Scientist: The target is a bacterial HicB-like antitoxin domain-containing protein, with this sequence: MSYKIDVVIEKDADGYYAYCPALKGCQTQGDTLEEVQANIKEAIELYLSTLSEEEKQALQKQEVLTMTLEMQVA

The starting binder is a nanobody: EVQLLESGGGEVQPGGSLRLSCAASGFTDDDRAMSWYRQAPGKQREWVSVIFRFGTTNYAESVKGRFTISRDNAKNTLYLQMSSLRAEDTAVYYCAKLDGVDGSVEYYWGQGTLVTVKP

Predicted starting complex, target first:
């Protein structure tokens, strides 16, 4: 069974941080993009391996939508 | 044949320390992620900590700052150093490991080792 999991990667001066909006607590970090990509893939594999069949089915019905808003504040 | 053998569990007083070990053998990819989980009586198994292929570590909020995961690649052994133990840490602790590559990834569990923190 294959799953499509959305990943958000954030980069700052200290490195890369990755997490999955649909998978609560599934997150990791890395010093390079390649590292964080490999790490989050393993994190997703671990997370999915612990889910029951009911939890996996609920996950397949979930959608992750993203948008970008430009906001002006004082 | 793949094996994960936990050890190091026992009884300890609150505030005490224990070091858990998990010896891994028979895996096709020794470097893949390894993790610790725990299950208290009557509760679902919960994630505790993970160490990824390149050494990155993560912890559940409830243990952050008190537990340290590490791995000795030469001995193919995973460790969990537990400090400042509390009654709520009482559980059977399980070692788990990924193996394989894309399309054939498998996840393996050890038999567990009991940690009891006496009140």
């Amino acid at each position: 069974m294959s799953y499509k999991i959305d990943v958000v990667i954030e980069k700052d001066a200290d490195g890369y941080y990755a997490y999955c909006p649909a998978l609560k607590g599934c997150q990791t970090q890395g010093d390079t993009l390649e590292e964080v990509q490999a790490n989050i893939k393993e994190a997703i594999e671990l997370y999915l391996s612990t889910l029951s069949e009911e939890e996996k089915q609920a996950l397949q019905k979930q959608e992750v939508l993203t948008m970008t808003l430009e906001m002006q504040v004082a | 044949e793949v094996q994960l053998l936990e050890s190091g569990g026992g009884e300890v007083q609150p505030g005490g320390s224990l070091r858990l070990s998990c010896a891994a053998s028979g895996f096709t990819d020794d470097d893949r992620a390894m993790s610790w989980y725990r299950q208290a009586p009557g509760k679902q198994r919960e994630w505790v900590s993970v160490i990824f292929r390149f050494g990155t570590t993560n912890y559940a909020e409830s243990v952050k700052g008190r537990f340290t995961i590490s791995r000795d690649n030469a001995k193919n052994t995973l460790y969990l150093q537990m400090s400042s133990l509390r009654a709520e840490d009482t559980a059977v602790y399980y070692c788990a490991k990924l193996d394989g590559v894309d399309g054939s990834v498998e996840y393996y569990w050890g038999q567990g080792t009991l940690v009891t923190v006496k009140p």

Which part of the target matters here?

Colleague: The site is a helical stretch from Glu35 to Thr50, together with strand residues Gln27, Thr28 and Gln29. Numbering is sequential along each chain, with no antibody scheme. All structures and binding effects here are computed rather than measured, so they may be mistaken.

Scientist: Rank Phe52Tyr, in the binder's CDR2, against the start. Which binds more strongly?

Colleague: Neither; they are predicted to be about equivalent. Neither has a reliable pose, so contacts can't tell us what the added hydroxyl does. The start remains our template, the best design so far, on which each variant is built.

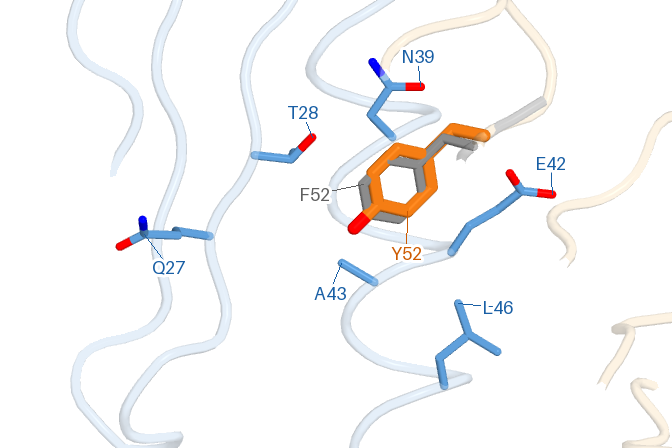
Phe52Tyr, with the old side chain gray, the new one orange, and target residues including Thr28, Asn39 and Glu42 blue. Here and below, any dashes link polar atoms that lie close in one sampled model; only those that persist from model to model count as bonds in the text.

Scientist: Does Ala33Asn, in CDR1, disrupt association with the target?

Colleague: Yes, association is predicted to suffer. The larger, polar side chain may fit less well, but the pose is too uncertain to say why.

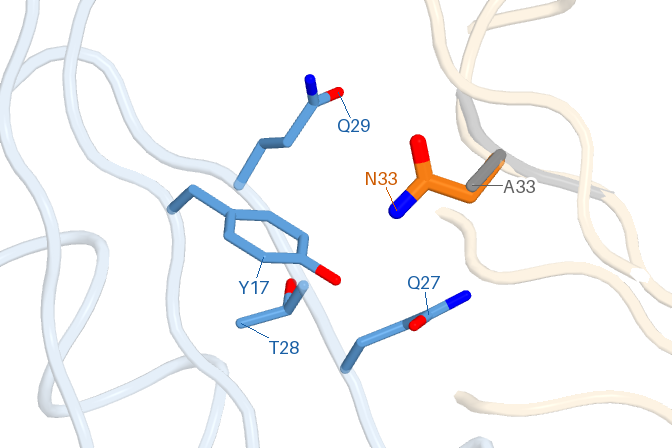
Ala33Asn near target Tyr17, Gln27, Thr28 and Gln29, with the old binder laid onto the new pose.

Scientist: How would you describe the impact of Phe52Val?

Colleague: Negative, according to the prediction. There is again no dependable pose, but since tyrosine is tolerated, the aromatic ring may matter.

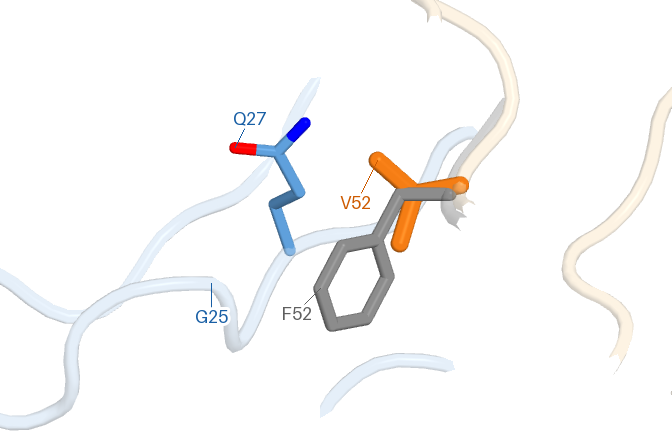
Phe52Val near target Gly25 and Gln27, with the old binder laid onto the new pose.

Scientist: Suppose CDR2 carried Asn58Gln. Would this be a poorer binder?

Colleague: No, a better one is predicted. The previously uncertain pose becomes well defined, with Gln58 hydrogen bonding to the backbone of target Gln27 and to Thr28, which it also rests against. The extra methylene probably lets the amide reach the strand. This variant becomes the template.

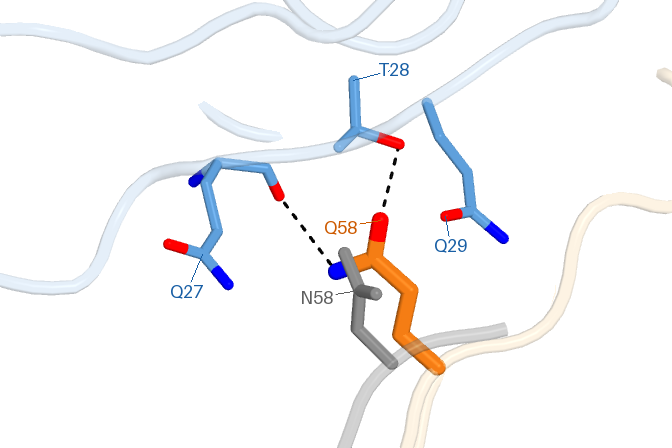
Asn58Gln beside target Gln27, Thr28 and Gln29.

Scientist: Is the CDR3 variant Leu98Trp a poorer binder than that template?

Colleague: Yes, it is predicted to be far poorer. Leu98 nestles against Glu42, Glu45 and Leu46 of the target helix, whereas the variant can't be placed reliably. The indole is probably too large for that space.

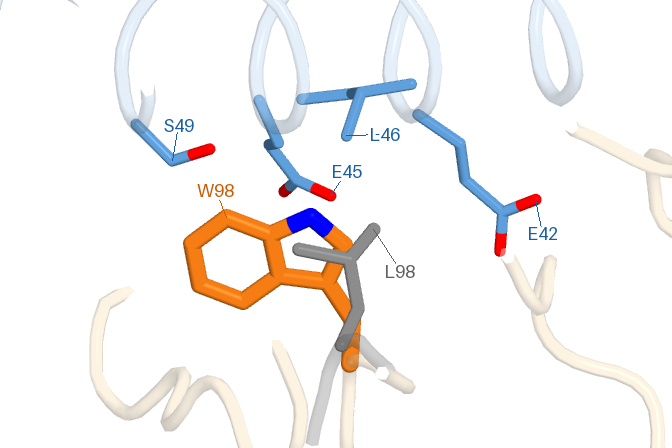
Leu98Trp with target Glu42, Glu45, Leu46 and Ser49.

Scientist: Could Arg32Asn, in CDR1, cost the binder some grip?

Colleague: Yes, the modelled grip loosens. Arg32 forms salt bridges with target Glu42 and Glu45. Short, neutral asparagine can't replace them, which may be why the pose becomes uncertain.

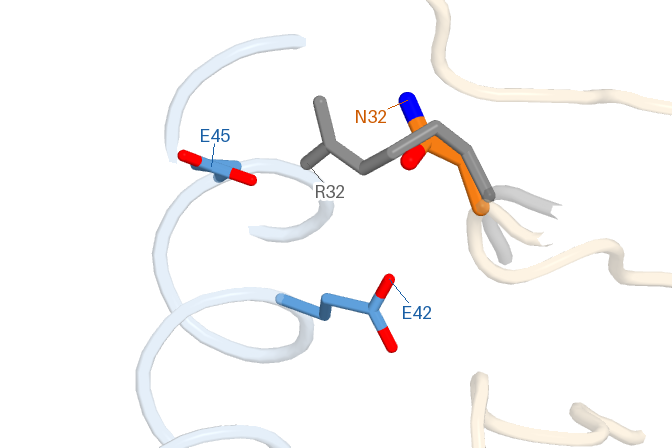
Arg32Asn with target Glu42 and Glu45.

Scientist: Which binds more strongly, Phe52Ile or the template?

Colleague: The template, by a wide predicted margin. Its Phe52 lies against target Thr28, Asn39, Glu42 and Ala43, spanning strand and helix, while the variant has no clear placement. Like valine, branched isoleucine seems a poor substitute for a flat ring.

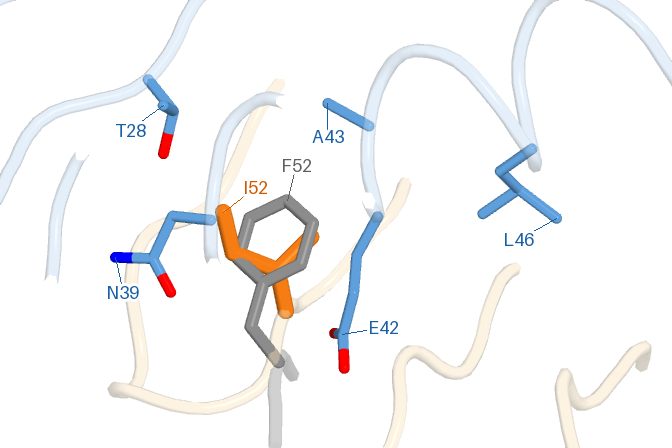
Phe52Ile among target Thr28, Asn39, Glu42, Ala43 and Leu46.

Scientist: Does Asp102Phe, in CDR3, disrupt association?

Colleague: Yes, computed association weakens. Asp102 makes a salt bridge with target Lys41, though it sits near the like-charged Glu45. With phenylalanine the pose is unresolved; a bulky hydrophobic ring may not suit these charged surroundings.

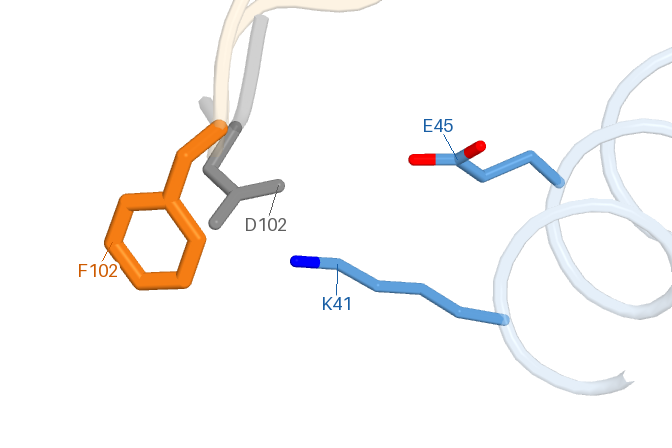
Asp102Phe with target Lys41 and Glu45.

Scientist: What impact does Ala33Lys have on binding?

Colleague: A strongly negative one is predicted. Ala33 sits against target Glu42 and hydrogen bonds to it through its own backbone. Lysine offers a complementary charge, yet yields no trustworthy pose, suggesting there is too little room for it.

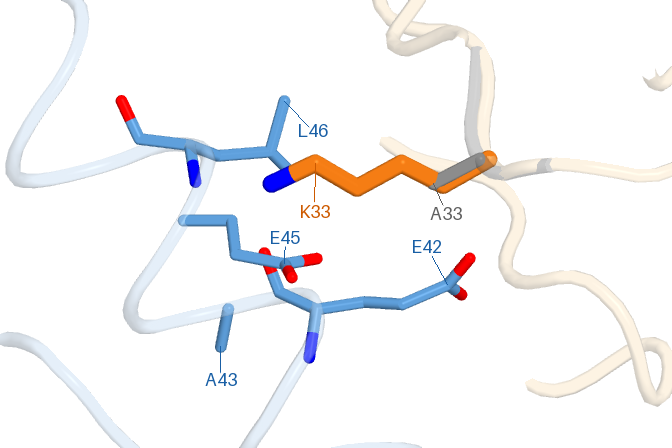
Ala33Lys laid onto the earlier design's pose, with target Glu42, Ala43, Glu45 and Leu46.

Scientist: Suppose it were Ala33His. Would binding be poorer?

Colleague: Yes, much poorer in the prediction. Alanine's close approach to target Glu42 again gives way to an uncertain pose. Asparagine, lysine and histidine differ chemically but all exceed alanine in size, so crowding is the likely common cause.

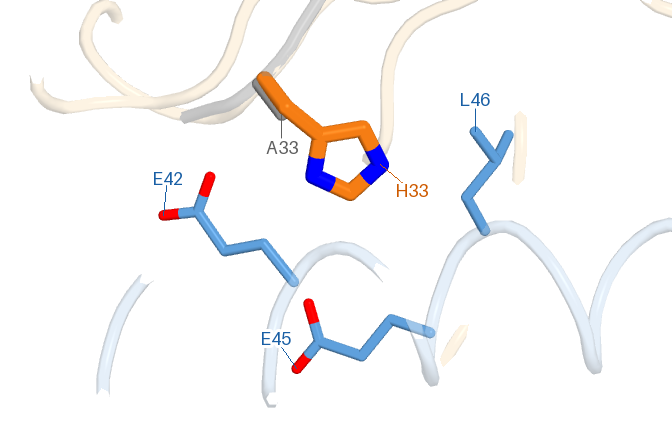
Ala33His with target Glu42, Glu45 and Leu46.

Scientist: Is the CDR3 variant Tyr107Leu a poorer binder than the template?

Colleague: No, it is predicted to be far better. Leucine touches target Leu46 and Ser49, just as tyrosine does, and binder Trp109 gains a contact with target Thr50. The smaller, nonpolar side chain may let this region settle more snugly, though the contacts don't fully explain so large a gain. This is the new template.

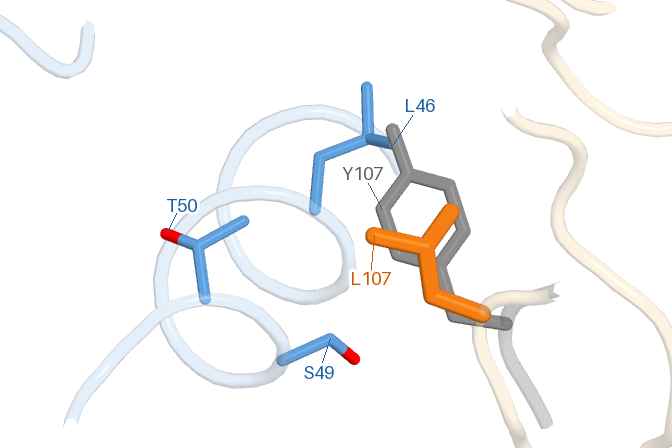
Tyr107Leu with target Leu46, Ser49 and Thr50.

Scientist: Could Val50Trp, in CDR2, loosen the grip?

Colleague: Yes, the predicted grip loosens sharply. Val50 touches target Leu46. Tryptophan keeps that contact and reaches Ala43, while binder Thr56 gains a hydrogen bond to target Glu35. However, binder Leu107 loses contact with Leu46. The large ring probably disturbs neighboring packing that is worth more than the additions.

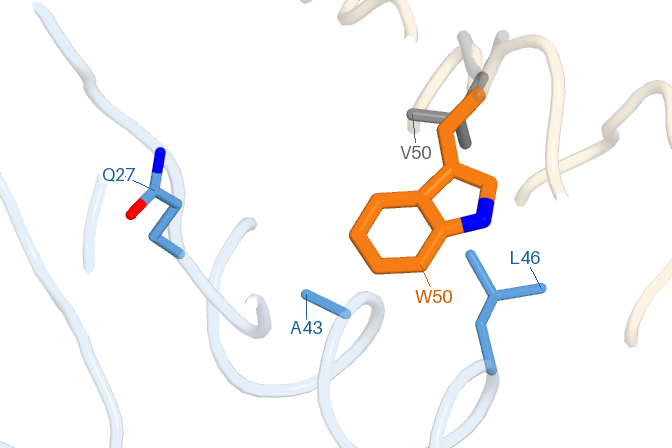
Val50Trp with target Gln27, Ala43 and Leu46.

Scientist: Rank Asp102Glu against the template. Which is stronger?

Colleague: Neither; their computed binding is about equal, so aspartate stays. Its salt bridge to target Lys41 disappears, and glutamate finds no lasting contact. That bridge therefore seems dispensable, and the phenylalanine penalty may owe more to bulk or lost polarity.

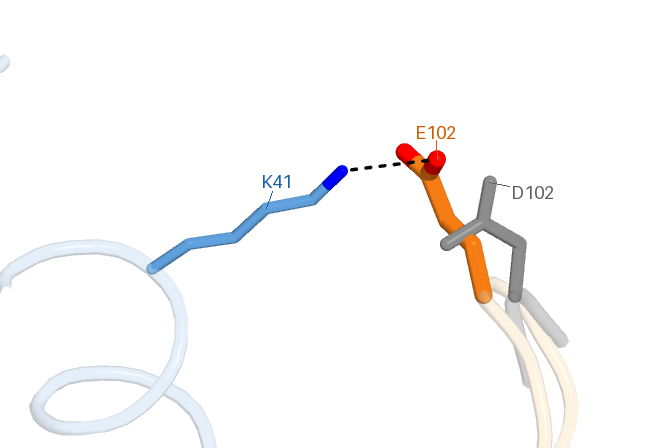
Asp102Glu with target Lys41.

Scientist: Does Phe54Thr, in CDR2, disrupt association?

Colleague: No, association is predicted to improve. Phenylalanine leans on target Ala38, whereas threonine contacts Glu35 and Asn39 and hydrogen bonds to the latter. Binder Thr56 also comes to rest on Asn39. A small hydroxyl-bearing side chain seems to suit this polar part of the helix, and the substitution joins the template.

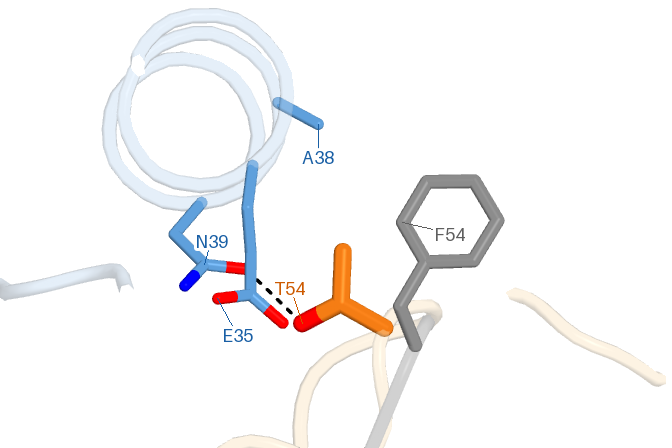
Phe54Thr with target Glu35, Ala38 and Asn39.

Scientist: How would you describe the impact of Leu107His?

Colleague: Negative, as modelled. Histidine keeps leucine's contacts with target Leu46 and Ser49 and adds a hydrogen bond to Ser49, but binder Phe52 loses touch with target Thr28. With both histidine and tyrosine trailing leucine, this position appears to prefer an aliphatic side chain to a polar ring.

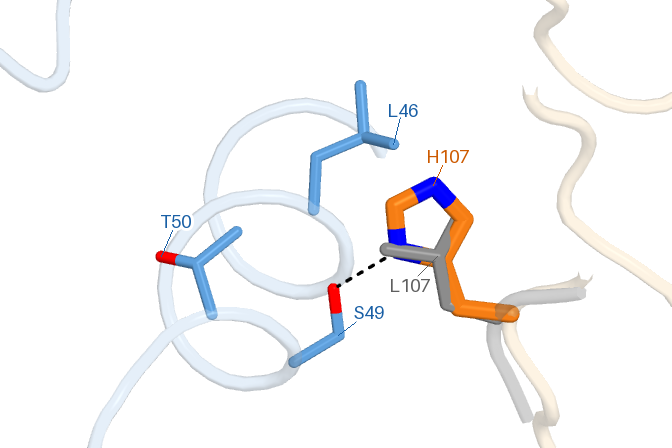
Leu107His with target Leu46, Ser49 and Thr50.

Scientist: Suppose Gln58Phe were present. Would the binder be poorer?

Colleague: Yes, it is expected to be poorer. The ring lies along target Gln27, Thr28 and Gln29 but can't make glutamine's hydrogen bonds. Covering the strand apparently doesn't compensate, so glutamine stays.

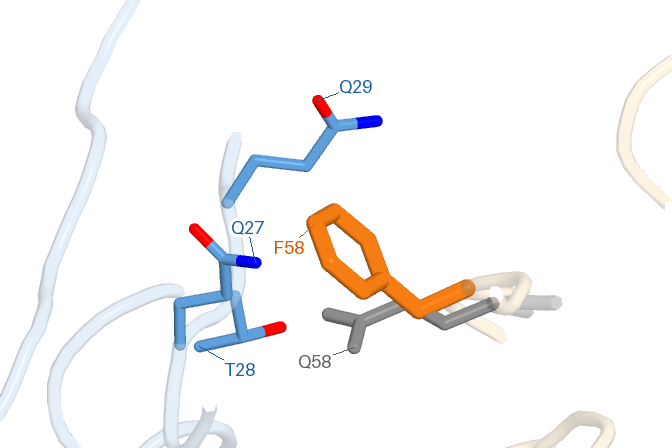
Gln58Phe beside target Gln27, Thr28 and Gln29.

Scientist: Which design comes out best overall?

Colleague: The one carrying Asn58Gln, Tyr107Leu and Phe54Thr. It has a confidently modelled interface and is predicted to bind far better than the start. Its sequence is: EVQLLESGGGEVQPGGSLRLSCAASGFTDDDRAMSWYRQAPGKQREWVSVIFRTGTTQYAESVKGRFTISRDNAKNTLYLQMSSLRAEDTAVYYCAKLDGVDGSVELYWGQGTLVTVKP

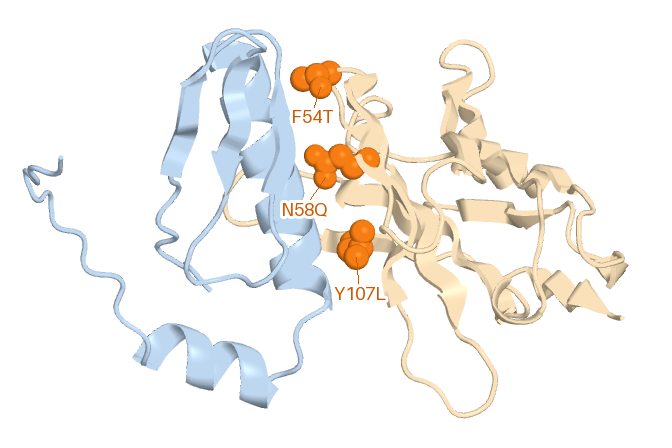
The final complex, with the target pale blue, the binder pale orange, and side chains that differ from the start as orange spheres.

Scientist: So what does this target want from a binder?

Colleague: At the acidic middle of the target helix, the predictions favor binder Arg32 pairing with Glu42 and Glu45, a small Ala33, and Leu98 fitted alongside. The backbones of binder Ala33 and Arg53 also hydrogen bond to Glu42. They favor an aromatic ring at binder position 52 between helix and strand, glutamine at 58 to hydrogen bond with the strand, and a small polar threonine at 54 facing target Asn39. Around target Leu46, they prefer the binder's modest aliphatic Val50 and Leu107. Binder position 102 accepts either acidic residue.

They argue against enlarging the binder's Ala33, putting tryptophan at 50 or 98, trading the ring at 52 for a branched chain, or giving up the charge at 32. They also disfavor phenylalanine at 54, 58 or 102 and a polar ring at 107. An added contact seems to help only when the surrounding packing and hydrogen bonds survive it.